Mutating a nanobody against a MerR HTH family regulatory protein

The target was a MerR HTH family regulatory protein from Bacteroidota.

Target sequence, possibly a single domain of the protein: METNKMILVEQFCSNCDINFSFIEALNENGVIEIVVVEDKKYILNEQLKTLERAIQFHYELNINIEGIDVIHNLLHQIDDLQEELRAANNKLKAFNIDE

Starting nanobody, numbered sequentially along the chain: QVQLQESGGGLVQAGGSLRLSCAASGTVSRIFMMGWYRQAPGKERELVAGIHFFGITEYADSVKSRFTISRDNAKNTVYLQMNSLKPEDTAVYYCAAENLLLEGLLYWGQGTQVTVSS

Computed backbone of the complex, before any changes:
Amino acid sequence: METNKMILVEQFCSNCDINFSFIEALNENGVIEIVVVEDKKYILNEQLKTLERAIQFHYELNINIEGIDVIHNLLHQIDDLQEELRAANNKLKAFNIDE
Amino acid sequence: QVQLQESGGGLVQAGGSLRLSCAASGTVSRIFMMGWYRQAPGKERELVAGIHFFGITEYADSVKSRFTISRDNAKNTVYLQMNSLKPEDTAVYYCAAENLLLEGLLYWGQGTQVTVSS
């Protein structure tokens, strides 16, 4: 198994000057998932974009954890609406109606 | 609104090097990830390299070890160092920036031509 698939939270926080408590708050709110292996806390690489976005929201845009949770939910709603739009457009094509 | 301006393209012989630059302006606080895509004639646009704000990078397999992407956050500029260029690297290279709020939404530059002669 490739060790490059996980990021040690302690090292990431130290390297990027990020408060560990913020990462834990993200986990507690379901924004990211922390995986514990041999008493050490990790984040999977597949979650890195989500984590980095949340950090940028917080440290560069001054959005607190509650705001990040709202943004997370709103982005899910946008994704759902985009899927509904895609499905609706496919139905229009079935009736030979241009978009 | 984000504007991207590429520079550094041109004609180079195989085995040579080029360095592309892309400067971002406008609402730069809306930028999450920046990178480079390329499009050869008759082909689809493909990812070449991307870089996150914190410096984490990704590369297409075809350019891994030959190309290096870097970012200067103070200047909102990304660079693509292209070494050991091959004729198959010939393409229009586009700078792209991913929107911070809407994942998957990209801002695009105008493109810069890279031509590698044999």

All structures and binding outcomes here were predicted by computation, and none was measured.

1. The first mutant carried Ile31Asn, in the nanobody's CDR1. The starting design could not be placed reliably on the target, so Ile31 had no assignable partners. Predicted binding was weaker, and the starting sequence remained the working design. The mutant had no dependable pose either, so contacts could not explain the difference.

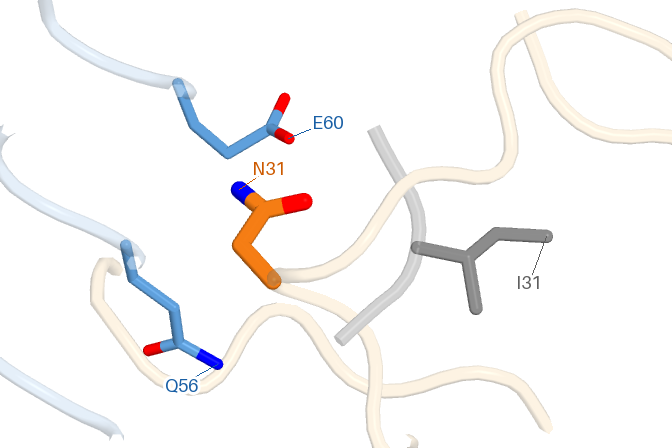
Ile31Asn near target Gln56 and Glu60, with the old binder laid onto the new pose, the old side chain in gray, the new one in orange and target residues in blue. Here and below, any dashes link polar atoms that lie close in one sampled model; the text counts only contacts that most of the models share.

2. Phe32Tyr in CDR1 was paired with Leu101Lys in CDR3, adding a hydroxyl to a ring and a charge in place of an aliphatic side chain. What the old residues touched was unknown at this stage. The pair was predicted to be damaging and was dropped. The complex remained uncertain, and neither mutation could be singled out.

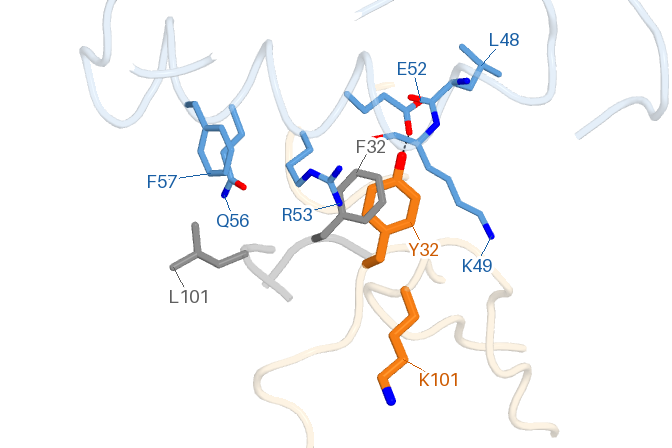
Phe32Tyr and Leu101Lys with target Leu48, Lys49, Glu52, Arg53, Gln56 and Phe57.

3. His52Arg and Ile56Phe changed two CDR2 residues that likewise had no defined partners. Predicted binding was stronger, and this mutant became the working design. It also adopted a credible pose. Binder Arg52 formed a salt bridge with target Glu52 and lay against both that residue and target Lys49, despite the lysine's like charge. Binder Phe56 rested on target Phe12, Leu48 and Glu52. A charge pair beside an aromatic ring on a hydrophobic patch plausibly anchored the loop, though this mutant alone could not divide the credit.

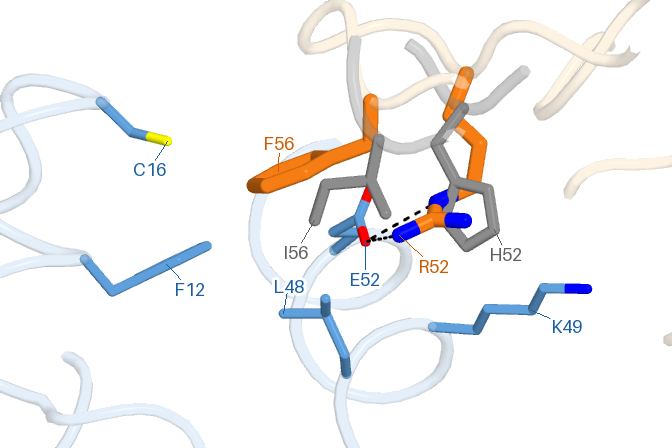
His52Arg and Ile56Phe with target Phe12, Cys16, Leu48, Lys49 and Glu52.

4. Arg52Asn put a short, neutral amide in place of the arginine that paired with target Glu52 and sat close to target Lys49. The mutation was predicted to be damaging, so Arg52 stayed. The asparagine hydrogen-bonded to target Glu52, but the salt bridge and packing were gone. Those were apparently worth more than any relief from repulsion by the lysine.

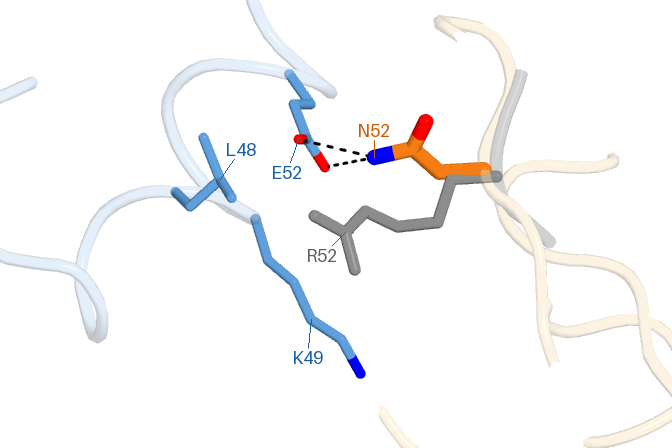
Arg52Asn with target Leu48, Lys49 and Glu52.

5. Leu102Asp introduced an acid in CDR3, where the leucine had leaned on target Ile78. It was predicted to be tolerated, with no clear gain, and the working design kept leucine. Asp102 found no lasting partner, and binder Asn99 lost a backbone hydrogen bond to target Arg53. Neither lost interaction seemed to contribute much.

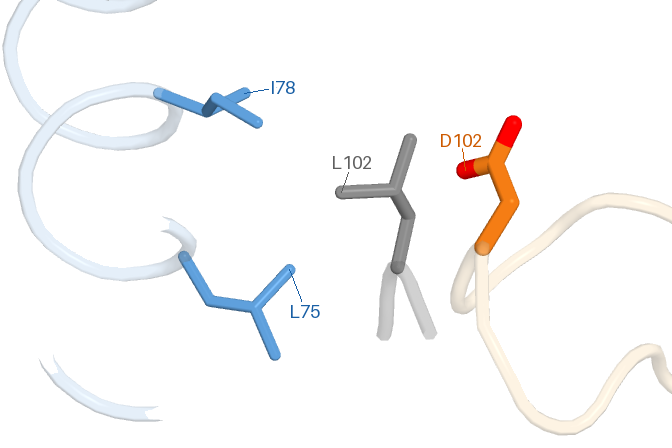
Leu102Asp with target Leu75 and Ile78.

6. Ser29Thr, Phe56Trp and Leu100His altered all three CDRs together. Binder Ser29 had only grazed target Gln56 and Leu61, while Phe56 sat on target Phe12, Leu48 and Glu52. Binder Leu100 had lain across target Arg53, Gln56 and Phe57, with a backbone hydrogen bond to the arginine. Predicted binding was much weaker, and the mutant was discarded. It no longer settled into a reliable pose. Tryptophan may have been too bulky, or histidine too polar, but the effects could not be separated.

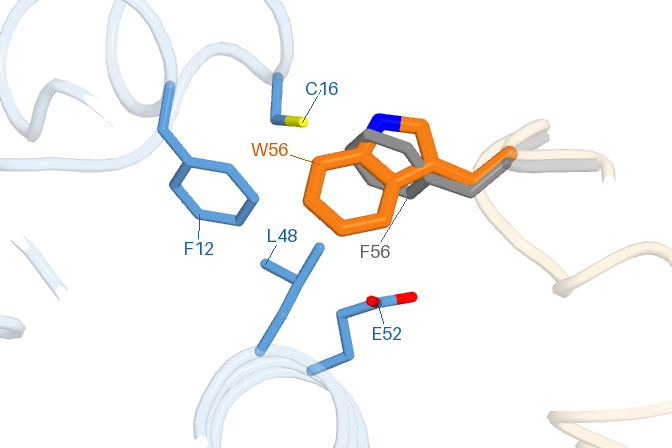
Phe56Trp with target Phe12, Cys16, Leu48 and Glu52, the mutant laid onto the earlier design's pose.

7. Ile31Leu came with Leu100Thr. Binder Ile31 had made a backbone hydrogen bond to target Gln56, and Leu100 had made one to target Arg53 while covering target Arg53, Gln56 and Phe57. This combination was predicted to be damaging and was not kept. Its placement on the target was uncertain. A small, polar threonine might have covered that surface poorly, although the altered branching at binder position 31 could also have disturbed CDR1.

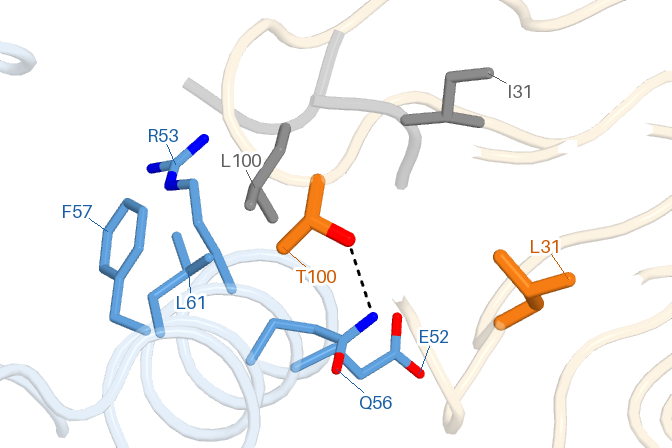
Leu100Thr and Ile31Leu with target Glu52, Arg53, Gln56, Phe57 and Leu61.

8. Glu103Pro replaced a CDR3 glutamate that lay against target Arg53 without forming a salt bridge. The result was stronger predicted binding, and Pro103 joined the working design. The proline kept the contact with target Arg53 and also reached target Leu75. Its nonpolar ring probably suited that neighbor, and its restricted backbone may have steadied the loop.

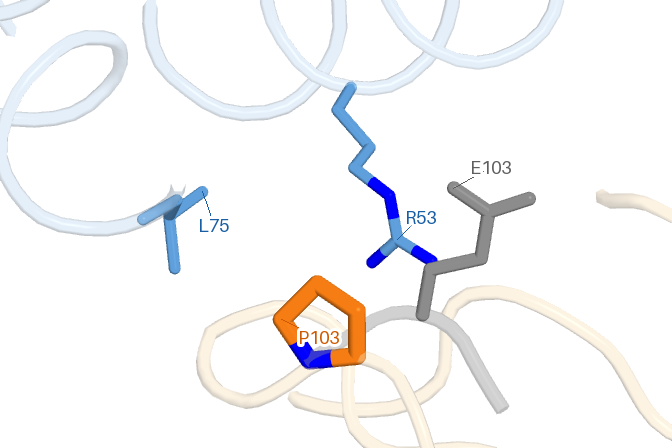
Glu103Pro with target Arg53 and Leu75.

9. Phe53Arg exchanged a CDR2 ring that rested on target Gln56 for a long, positive side chain. Predicted binding was essentially unchanged, and Phe53 was retained. The arginine touched target Gln56 and Glu60 and formed a salt bridge with the latter. The cost of desolvating the charges and ordering a flexible side chain may have canceled the benefit, as often happens with surface salt bridges.

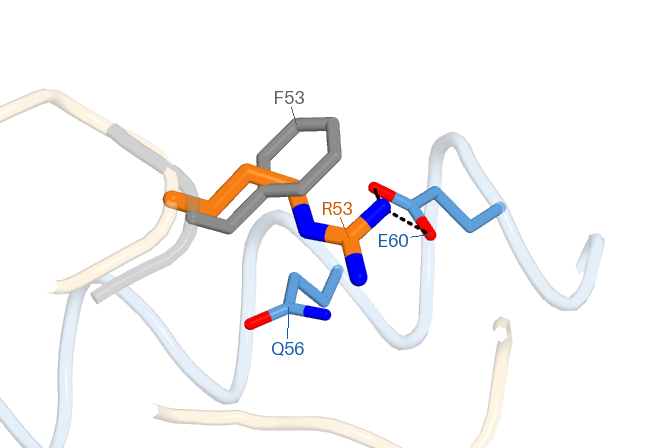
Phe53Arg with target Gln56 and Glu60.

10. Phe32Glu placed a carboxylate in CDR1, where the ring had covered target Lys49, Glu52 and Arg53. This was predicted to be severely damaging, and the working design kept Phe32. No trustworthy pose emerged. The nearby lysine and arginine might seem to invite an acid, but their long hydrocarbon stems also make a good seat for a ring. Glutamate probably gave up that packing and may have been repelled by target Glu52.

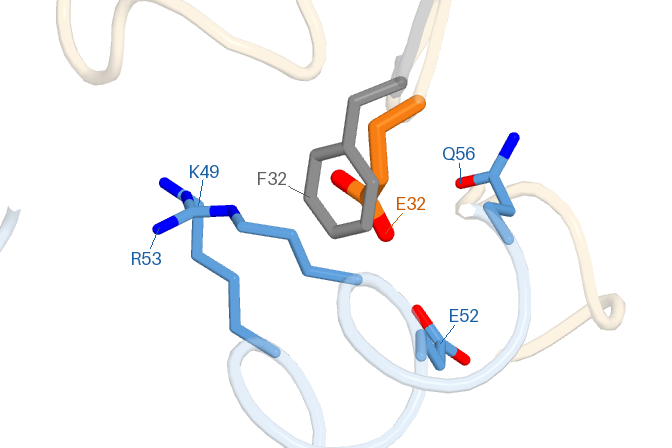
Phe32Glu with target Lys49, Glu52, Arg53 and Gln56.

11. Glu58Asn neutralized a CDR2 residue that formed a salt bridge with target Lys49. Predicted binding weakened, so the glutamate stayed. Asn58 made no persistent contact with the target, presumably because a shorter, uncharged side chain could not hold the lysine and nothing else in this mutant compensated.

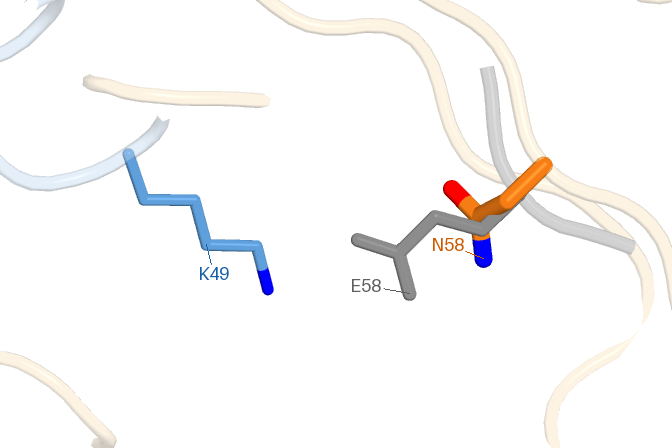
Glu58Asn with target Lys49.

12. Phe56Asn put a small polar group where the binder's ring had met target Phe12, Leu48 and Glu52. The mutation was predicted to be damaging and was set aside. Asn56 hydrogen-bonded to target Glu52 but no longer engaged the hydrophobic residues. The new bond seemed a poor exchange for burying nonpolar surface.

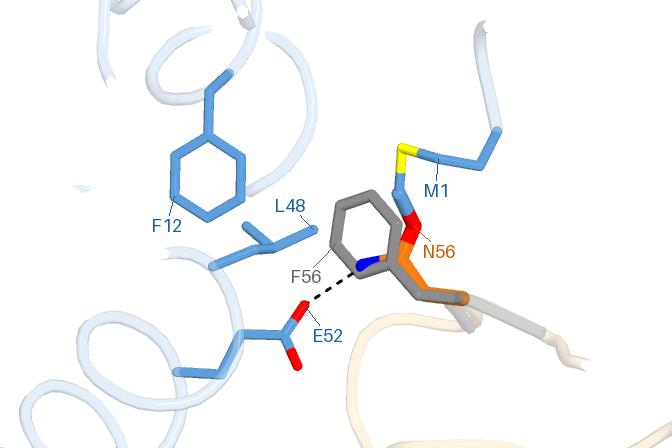
Phe56Asn with target Met1, Phe12, Leu48 and Glu52.

13. Phe56Val replaced the same ring, still seated on target Phe12, Leu48 and Glu52, with a small hydrophobic side chain. Predicted binding was weaker, and Phe56 remained. Valine only brushed target Glu52, and nearby binder Phe54 lost its contact with target Ile18. Together with the asparagine mutant, this suggested that the position needed reach as well as nonpolar character.

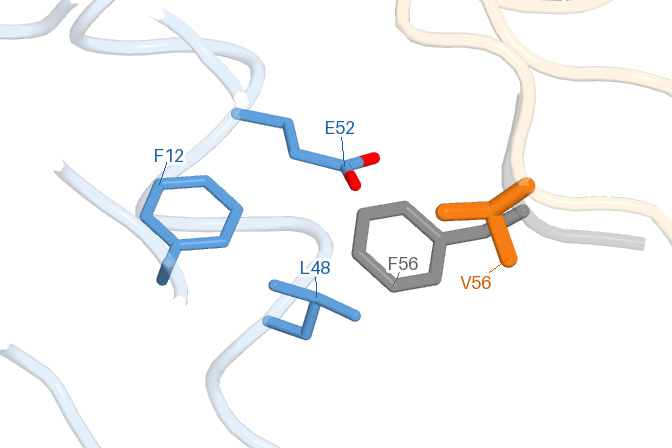
Phe56Val with target Phe12, Leu48 and Glu52.

14. Phe54Leu swapped another CDR2 ring for an aliphatic side chain. The phenylalanine had contacted target Cys16, Ile18, Glu52 and Ile55. The mutation was predicted to be advantageous and entered the working design. Leu54 still touched target Glu52 and Ile55, but met target Phe12 in place of Cys16 and Ile18. The smaller, branched side chain may have fitted better beside binder Phe56 on their shared hydrophobic patch.

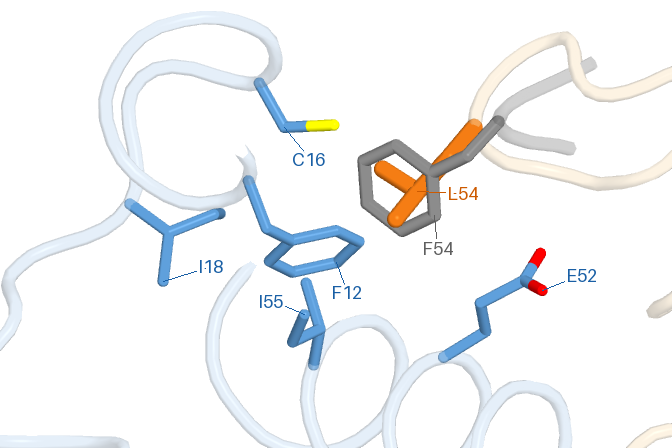
Phe54Leu with target Phe12, Cys16, Ile18, Glu52 and Ile55.

15. Ser29Arg, Met33Glu and Leu100Val were made together. In CDR1, Ser29 by now lay against target Glu60, and Met33 had no stable partner. In CDR3, Leu100 still covered target Arg53, Gln56 and Phe57, with its backbone hydrogen bond to the arginine. Predicted binding became stronger, and all three were carried forward. Binder Arg29 formed a salt bridge with target Glu60 and a backbone hydrogen bond to target Gln56, while Glu33 just reached target Lys49. Val100 preserved the leucine's packing partners. However, binder residues 99 and 100 both lost their backbone bonds to target Arg53, and binder Glu58 lost its salt bridge to target Lys49. The arginine's new interactions could have outweighed those losses, but no mutant isolated its contribution.

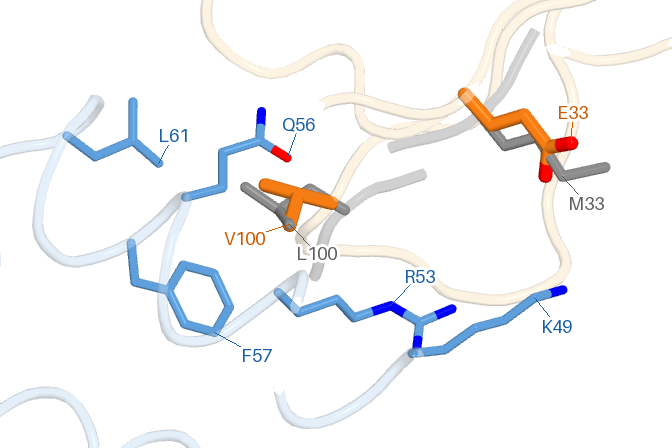
Leu100Val and Met33Glu with target Lys49, Arg53, Gln56, Phe57 and Leu61.

16. Ile31Phe, Phe53Leu and Leu101Tyr changed one residue in each CDR. Binder Ile31 had made its backbone hydrogen bond to target Gln56, Phe53 had rested on target Gln56 and Glu60, and Leu101 had touched target Phe57. The set was predicted to be highly damaging, leaving the working design unchanged. The mutant could not be placed with confidence. The added rings may have crowded the interface, or the removed ring may have been missed, but the cause remained unresolved.

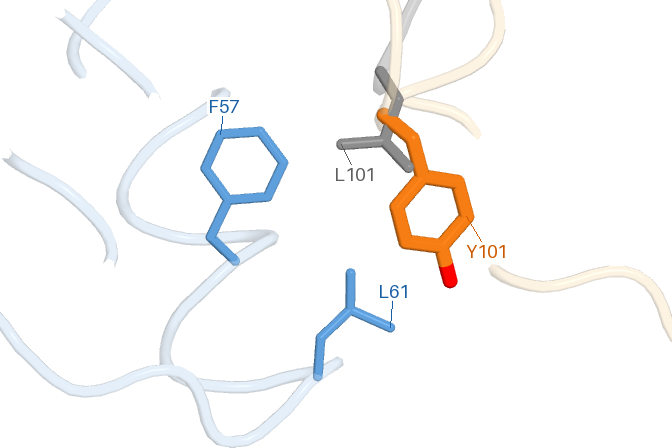
Leu101Tyr with target Phe57 and Leu61.

17. Leu54Gly removed the binder side chain that sat among target Phe12, Glu52 and Ile55. Predicted binding was far weaker, and leucine was kept. Glycine had no sustained contact, and binder Phe56 also lost a contact it had gained with target Cys16. The mutation probably left the hydrophobic patch uncovered and loosened CDR2. The earlier gain from phenylalanine to leucine thus looked more like a matter of fit than a general preference for small residues.

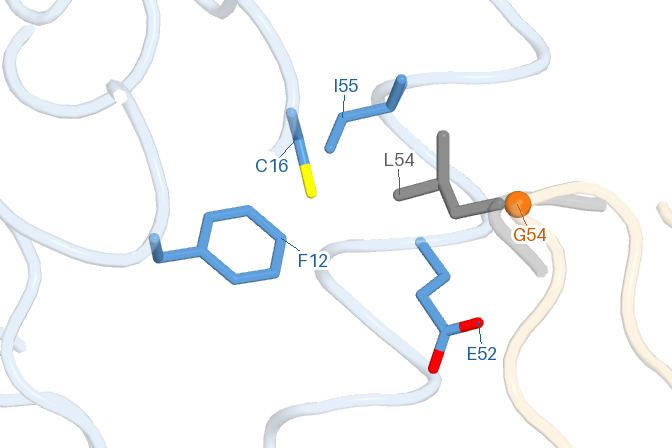
Leu54Gly with target Phe12, Cys16, Glu52 and Ile55.

18. Arg52Thr replaced the binder arginine that lay along target Lys49 and formed a salt bridge with target Glu52. It was predicted to be strongly damaging, so Arg52 stayed. Threonine touched and hydrogen-bonded to target Glu52, binder Leu54 gained a backbone hydrogen bond to the same residue, and binder Glu33 and Glu58 both formed salt bridges with target Lys49. Meanwhile, packing was lost between binder Arg29 and target Glu60, and between binder Leu54 and target Ile55. As with asparagine, new polar contacts apparently could not replace the arginine's charge and reach, which may have helped seat the whole nanobody.

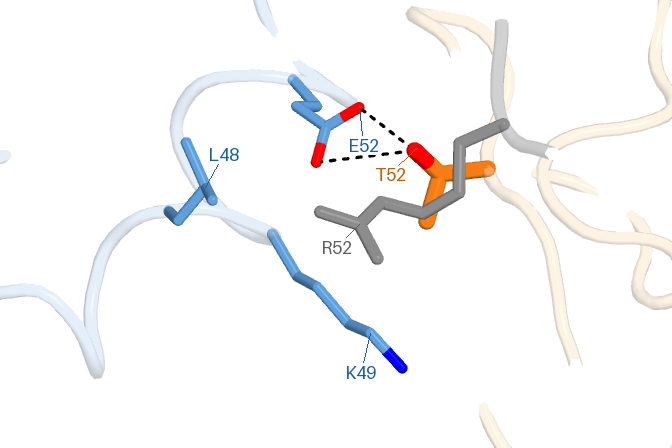
Arg52Thr with target Leu48, Lys49 and Glu52.

19. Phe32Gln, Phe53Trp and Pro103Leu were combined. Binder Phe32 had covered target Lys49, Glu52 and Arg53, Phe53 had met target Gln56 and Glu60, and Pro103 by this stage touched only target Arg53. Predicted binding was much weaker, and none of the mutations was kept. There was no reliable pose to inspect. Loss of the ring at binder position 32 was a reasonable suspect, given Phe32Glu, but the larger tryptophan or a more flexible CDR3 could also have contributed.

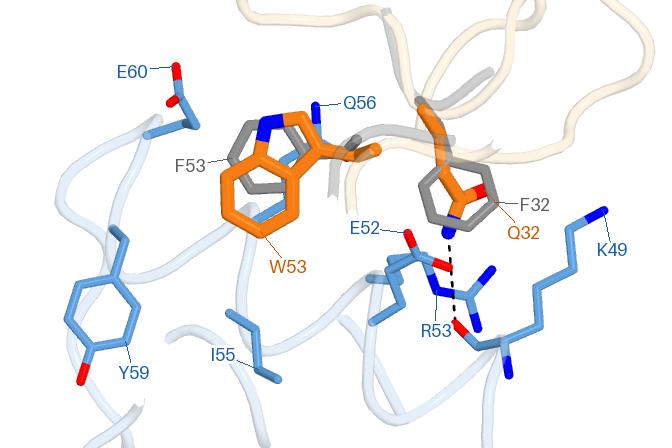
Phe53Trp and Phe32Gln with target Lys49, Glu52, Arg53, Ile55, Gln56, Tyr59 and Glu60.

The best design overall was mutant 15, which had accumulated Ser29Arg, Met33Glu, His52Arg, Phe54Leu, Ile56Phe, Leu100Val and Glu103Pro. Its predicted binding was far stronger than that of the starting nanobody, and its interface was modeled with confidence.

Final sequence: QVQLQESGGGLVQAGGSLRLSCAASGTVRRIFEMGWYRQAPGKERELVAGIRFLGFTEYADSVKSRFTISRDNAKNTVYLQMNSLKPEDTAVYYCAAENVLLPGLLYWGQGTQVTVSS

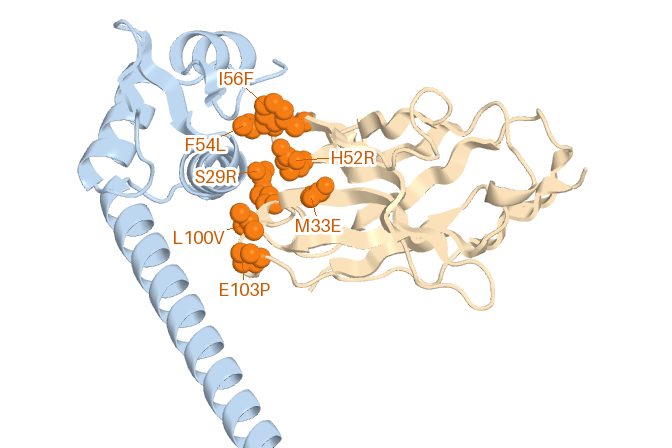
The whole final complex, with the target in pale blue, the binder in pale orange and side chains that differ from the start as orange spheres.

On this helical target surface, the predictions most clearly favored a CDR2 that combined a charge pair with well-fitted hydrophobic side chains. That meant binder Arg52 against target Glu52, Leu54 on target Phe12 and Ile55, and Phe56 on target Phe12, Cys16 and Leu48. Binder position 53, beside target Gln56 and Glu60, accepted either phenylalanine or arginine.

In CDR1, the predictions favored Phe32 across target Lys49, Glu52 and Arg53. The best design also had binder Arg29 paired with target Glu60, and backbone hydrogen bonds from Arg29 and Ile31 to target Gln56. In CDR3, Glu98 formed a salt bridge with target Arg53, Pro103 rested on that same arginine, and the aliphatic Val100 and Leu101 met target Phe57. Of these CDR3 residues, only the proline was tested alone.

The predictions argued against short polar residues at binder position 52, glycine at 54, small side chains at 56, an acid at 32 and asparagine at 58. Polar residues at 100 and larger rings at 53 or 56 also fared poorly, though only alongside other mutations. Added hydrogen bonds or salt bridges did not rescue predicted binding when they came at the expense of the CDR2 arginine or its neighboring hydrophobic packing.